# A nanobody against a Bacteroidota esterase

How does a binder cover a surface that is oily and charged at once? Our target, an esterase family protein from Bacteroidota, posed that problem. Its site mixed leucines and valines with glutamates, lysines and exposed backbone, spread over strands, loops and a helix. Burying hydrocarbon is generally favorable, but a polar group that loses its water needs a new partner.

The target sequence: MYYQELTRGMAITDEVLTIHSTFLNREVTCSLLVPESLDELNKISLLLLNDGQELENLKLKTTLENLYNNQQIVPVLVAAIHANEERIQEYGVSGTPDFKGRGSKASAYTSFITQELLPKLQELVGLKTFNNIAFAGFSLGGLSALDIVWNNPQMFNKAGAFSGSFWWRSKDLNDGYDEAQDRIMHKMIGQKKHQPGLKFWFQTGTKDETADRNHNGIIDSLDDTVDLIKTLRHKGYDAWKDIQYLEVVNGQHNIETWSKAMPKFLRWAFSK

The starting nanobody: EVQLVESGGGLVQAGGSLRLSCVASGITFSKFPVAWYRQPPGNERDWVATILGRSTLYADSVKGRFTVSRDNAKNTLYLQMNSLEPEDTATYYCWDANNDIWGQGTLVTVSS

Every structure and every effect on binding here was computed by a model, and none was measured. Residues were numbered sequentially along each chain, without an antibody scheme. Each design was built on the best one so far, the current lead, and compared with it.

## The CDR2 loop

With serine 55 mutated to tyrosine, the binder was predicted to hold the target far less tightly. Ser55, in CDR2, had hydrogen-bonded to the backbone of the target's Pro35 and Leu38. The model could not place the mutant reliably, so it was only an inference that a rigid ring fitted poorly against that loop. The starting design remained the current lead.

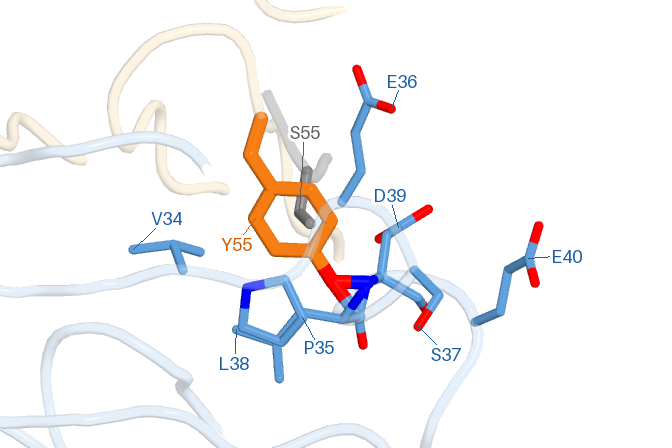
Serine 55 to tyrosine beside the target's Pro35 and Leu38, with the old side chain in gray, the new one in orange and target residues in blue. Dashes in these pictures mark polar contacts in a single prediction; the discussion ignores those that don't recur across predictions.

With leucine 52 to arginine and arginine 54 to glycine, both in CDR2, predicted binding worsened sharply. Leu52 had rested against the target's Val34, Leu38 and Leu77, while the backbone of Arg54 had bonded to the target's Thr13. No trustworthy structure emerged. A charge among those hydrocarbons could have been costly, but so could a floppier loop. Both mutations were dropped.

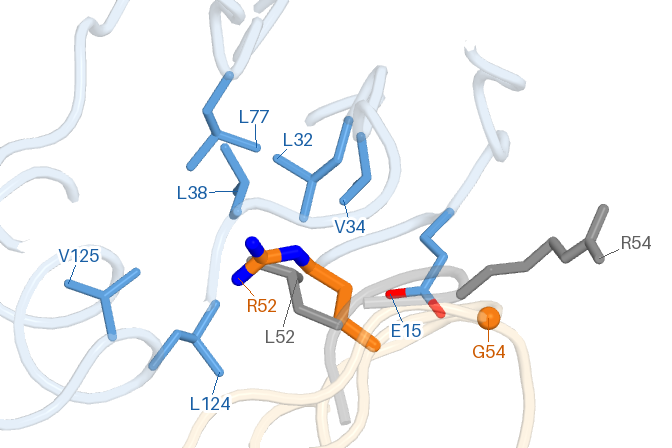
Leucine 52 to arginine with arginine 54 to glycine, laid onto the earlier pose near the target's Val34, Leu38 and Leu77.

In the arginine 54 to tryptophan design, the modelled interaction was weakened. The old hydrogen bond to the target's Thr13 had used the binder's backbone, which tryptophan could also supply, so that contact did not explain the loss. The new geometry was uncertain, and Arg54 stayed.

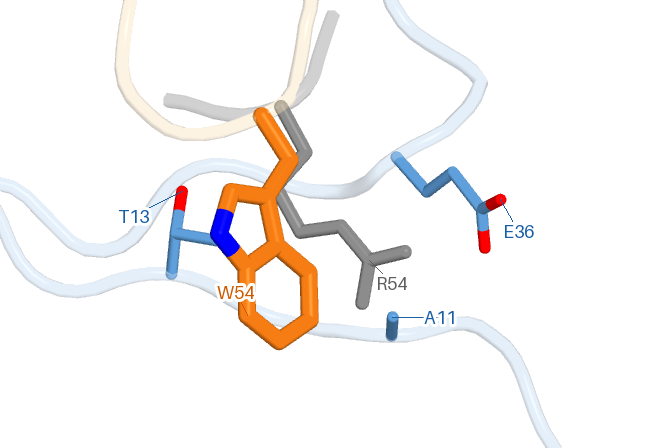
Arginine 54 to tryptophan near the target's Ala11, Thr13 and Glu36.

## The strand edge and the rim of the site

Mutating asparagine 98 to tyrosine, in CDR3, left predicted binding about as it was. A hydrogen bond to the backbone of the target's Thr18 gave way to packing against its Val16. Elsewhere, the binder's Arg54 reached the target's Ala11, while the binder's Ser55 and Ala97 lost contacts. Gains and losses apparently cancelled, and the mutation was not kept.

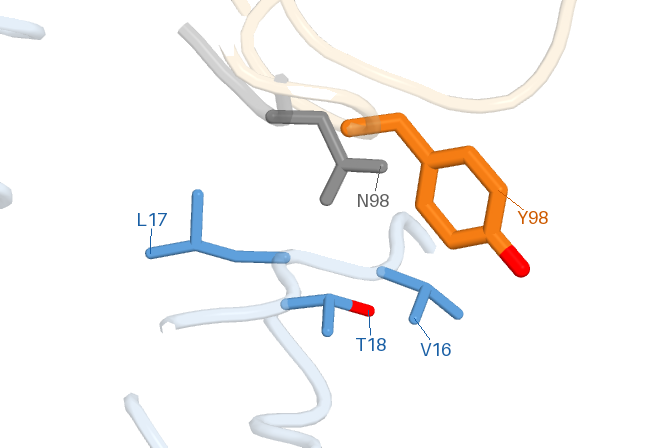
Asparagine 98 to tyrosine beside the target's Val16, Leu17 and Thr18.

With phenylalanine 32 to arginine and leucine 57 to tyrosine, the binder was expected to bind about as tightly. Position 32, in CDR1, only grazed the target's Glu15 and Val16 with either side chain. In CDR2, Tyr57 kept leucine's contacts with the target's Leu38, Asp39 and Lys128, but lost Val125. The binder's Asn98 engaged the strand more fully, and its Lys63 no longer sat near the target's like-charged Lys128. These changes brought no clear net benefit, and the current lead stood.

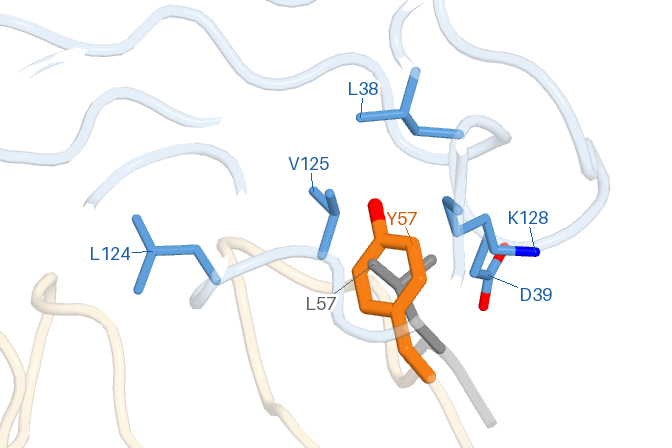
Leucine 57 to tyrosine among the target's Leu38, Asp39, Val125 and Lys128.

With serine 55 to arginine and asparagine 98 to histidine, computed binding worsened. Both original side chains had hydrogen-bonded to target backbone, Ser55 at the loop and Asn98 at the strand. Larger replacements may have disturbed those bonds, but the model gave no dependable arrangement, and neither mutation could be blamed alone. Neither went forward.

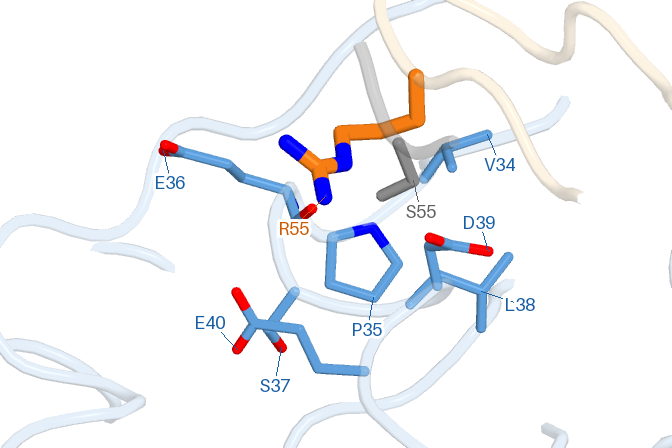
Serine 55 to arginine beside the target's Pro35, Glu36 and Leu38.

In the design combining lysine 31 to histidine with asparagine 98 to isoleucine, the predicted interaction was greatly weakened. Lys31, in CDR1, had paired backbone to backbone with the target's Val16. Isoleucine could not reproduce asparagine's side-chain bond to the target's Thr18, which offered one possible reason. With paired mutations and no reliable complex, the cause stayed open, and the design was set aside.

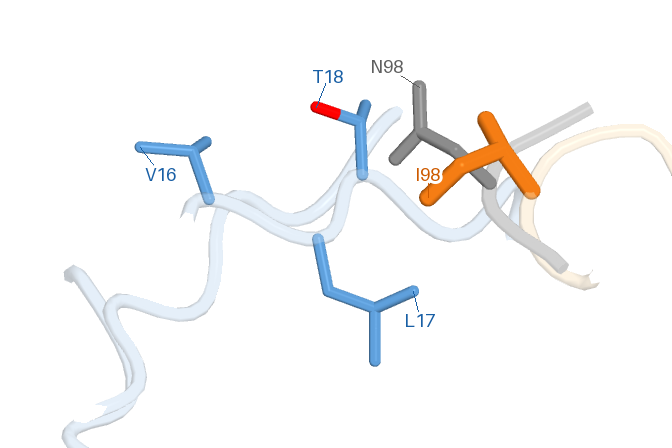
Asparagine 98 to isoleucine beside the target's Val16, Leu17 and Thr18.

Changing glycine 53 to tyrosine left modelled binding roughly unchanged. This CDR2 position kept its backbone hydrogen bond to the target's Glu15, and the new ring lay against the neighboring Val16. The binder shifted, gaining packing on the target's Thr13, Glu15 and Leu17 but losing hydrogen bonds to its Val16 and Pro35 and contact with its Asp39. The ring seemed to be accommodated through an even trade, and the current lead kept Gly53.

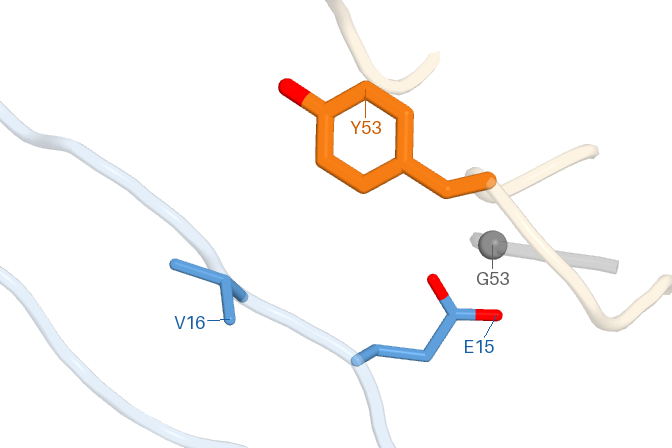
Glycine 53 to tyrosine near the target's Glu15 and Val16, with the old binder laid onto the new pose.

## Around the target's helix

With leucine 52 to isoleucine, the binder was predicted to bind more tightly. Isoleucine is just as large and oily, but branches closer to the backbone. It retained the target's Val34 and Leu38 and exchanged Leu77 for Leu124, on the helix. The binder's Lys63 also ceased to crowd the target's Lys128. A better fit against the helix was a plausible explanation, and this design became the current lead.

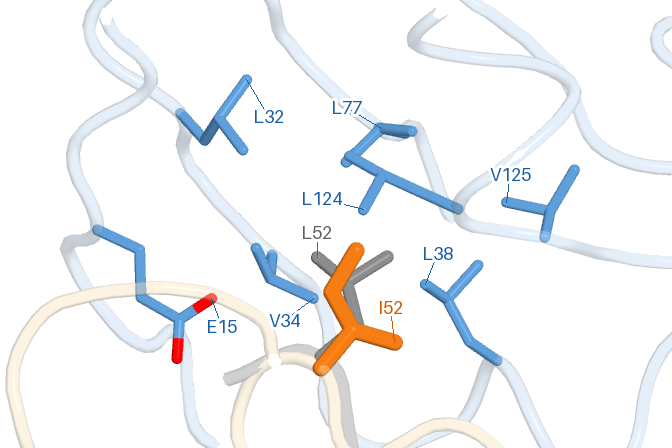
Leucine 52 to isoleucine among the target's Val34, Leu38, Leu77 and Leu124.

With tryptophan 95 to valine, predicted binding worsened. The broad CDR3 ring had covered the target's Lys120, Glu123 and Leu124, whereas valine made no lasting contact. The backbone bond from the binder's Ala97 to Lys120 also vanished, although the binder's Phe32 now met the target's Val16. Valine was probably too short to reach the helix, where even charged residues offer hydrocarbon stems to pack against. Trp95 was retained.

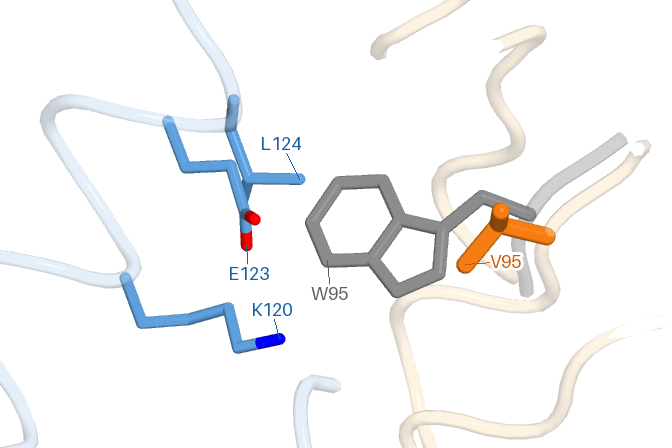
Tryptophan 95 to valine facing the target's Lys120, Glu123 and Leu124.

In the leucine 57 to histidine design, the computed interaction was much weakened. In the current lead, Leu57 touched the target's Asp39, Val125 and Lys128, but the mutant could not be positioned with confidence. Tyrosine had been tolerated here in an earlier pair, so histidine's smaller hydrophobic surface seemed a likelier problem than simply having a ring. The mutation was discarded.

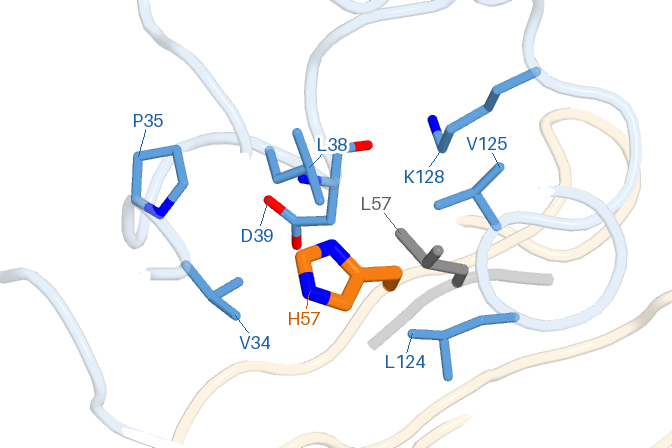
Leucine 57 to histidine near the target's Asp39, Val125 and Lys128.

What proline 33 to leucine did to predicted binding was strengthen it greatly. This CDR1 residue kept its contacts with the target's Glu15 and Leu124 and now reached Leu17 as well. The binder's Asn98 also settled against Leu17 and added a hydrogen bond to the backbone of the target's Val16. The longer side chain probably filled space between strand and helix. This design, carrying Leu33 and Ile52, became the current lead.

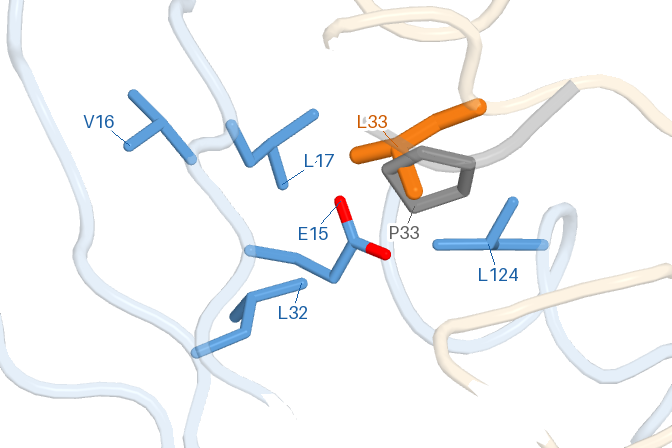
Proline 33 to leucine among the target's Glu15, Leu17 and Leu124.

## The CDR2 tip and the neighboring strand

With arginine 54 to leucine, the binder was expected to bind far less tightly. By now Arg54 only brushed the target's Ala11, Thr13 and Glu36, and leucine actually packed against Thr13. The contacts did not account for so large a loss. The current lead was unchanged.

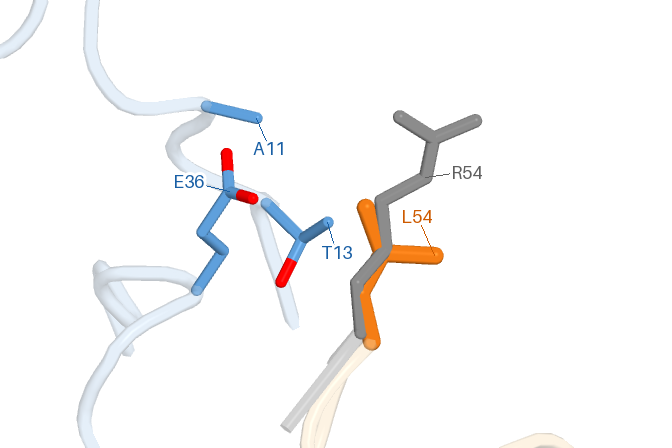
Arginine 54 to leucine near the target's Ala11, Thr13 and Glu36.

With asparagine 98 to lysine, modelled binding worsened severely. Asn98 had bonded to the backbone of the target's Val16 and Thr18 and leaned on Leu17. Lysine exchanged all that for a salt bridge with the target's Glu15. Despite some new packing nearby, the binder's Leu33 lost the target's Leu17, and its Ile52 lost the target's Leu124. The charge pair was apparently a poor substitute for a close fit along the strand, and Asn98 stayed.

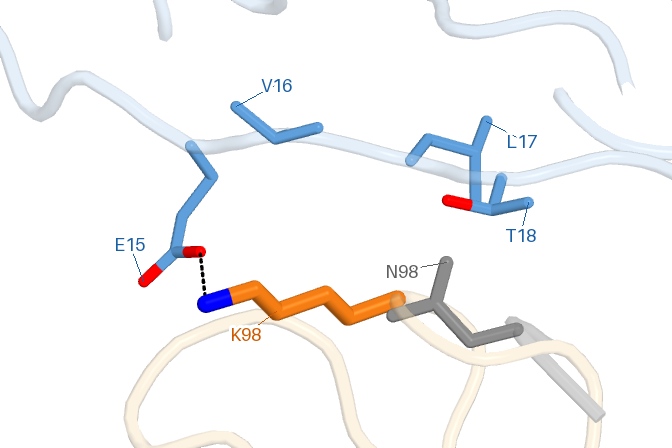
Asparagine 98 to lysine beside the target's Glu15, Val16, Leu17 and Thr18.

In the design joining arginine 54 to leucine with serine 55 to leucine, the predicted interaction was strengthened. Leu54 packed against the target's Thr13 and Glu36, which arginine had only skimmed. Leu55 replaced serine's hydrogen bonds to the loop backbone with packing across the target's Val34, Glu36, Ser37 and Leu38. The binder's Trp47 and Ile52 gained the target's Leu41 and Glu15 respectively, while its Leu57 let go of the target's Asp39. Leu54 alone had done badly on this same lead, so adding Leu55 made the difference, perhaps by fitting the loop better than tyrosine or arginine could. Leu55 was never tested alone, and both mutations were kept.

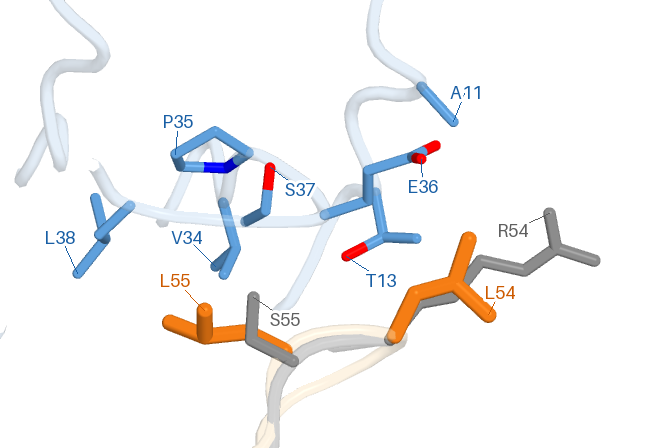
Serine 55 to leucine and arginine 54 to leucine beside the target's Thr13, Val34, Glu36, Ser37 and Leu38.

## The whole interface

That design was the best overall, with Leu33, Ile52, Leu54 and Leu55 as its new residues. Its interface was modelled with confidence, and its predicted binding was far better than at the start.

The final sequence: EVQLVESGGGLVQAGGSLRLSCVASGITFSKFLVAWYRQPPGNERDWVATIIGLLTLYADSVKGRFTVSRDNAKNTLYLQMNSLEPEDTATYYCWDANNDIWGQGTLVTVSS

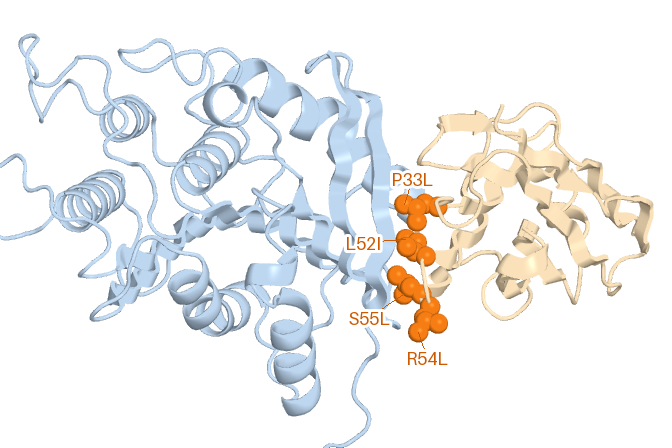
The final complex, with the target in pale blue, the binder in pale orange and the side chains that differ from the start as orange spheres.

So what did this target want? The predictions favored aliphatic side chains at binder positions 33 and 52, and a broad ring at 95, all gathered around the target's Leu124. They also favored leucines at 54 and 55 together, with the binder's Trp47 and Leu57 covering the target's Val125.

Polar contacts framed that packing. The binder's Asn98 bonded to the strand backbone, and no design replacing it did better. Its Tyr37 and Thr50 bonded to the helix backbone, its Gly53 to the target's Glu15, and its Ala97 and Asp100 to the target's Lys120, though of these only Gly53 was ever varied.

The predictions disfavored valine at binder position 95, histidine at 57, lysine at 98, tyrosine at 55, and tryptophan or an unaccompanied leucine at 54. Arginine at 52 or 55 was suspect too, although each appeared only in a pair. Overall, they favored well-fitted hydrocarbon against the helix and loop, with a short, neutral hydrogen-bonding side chain along the strand.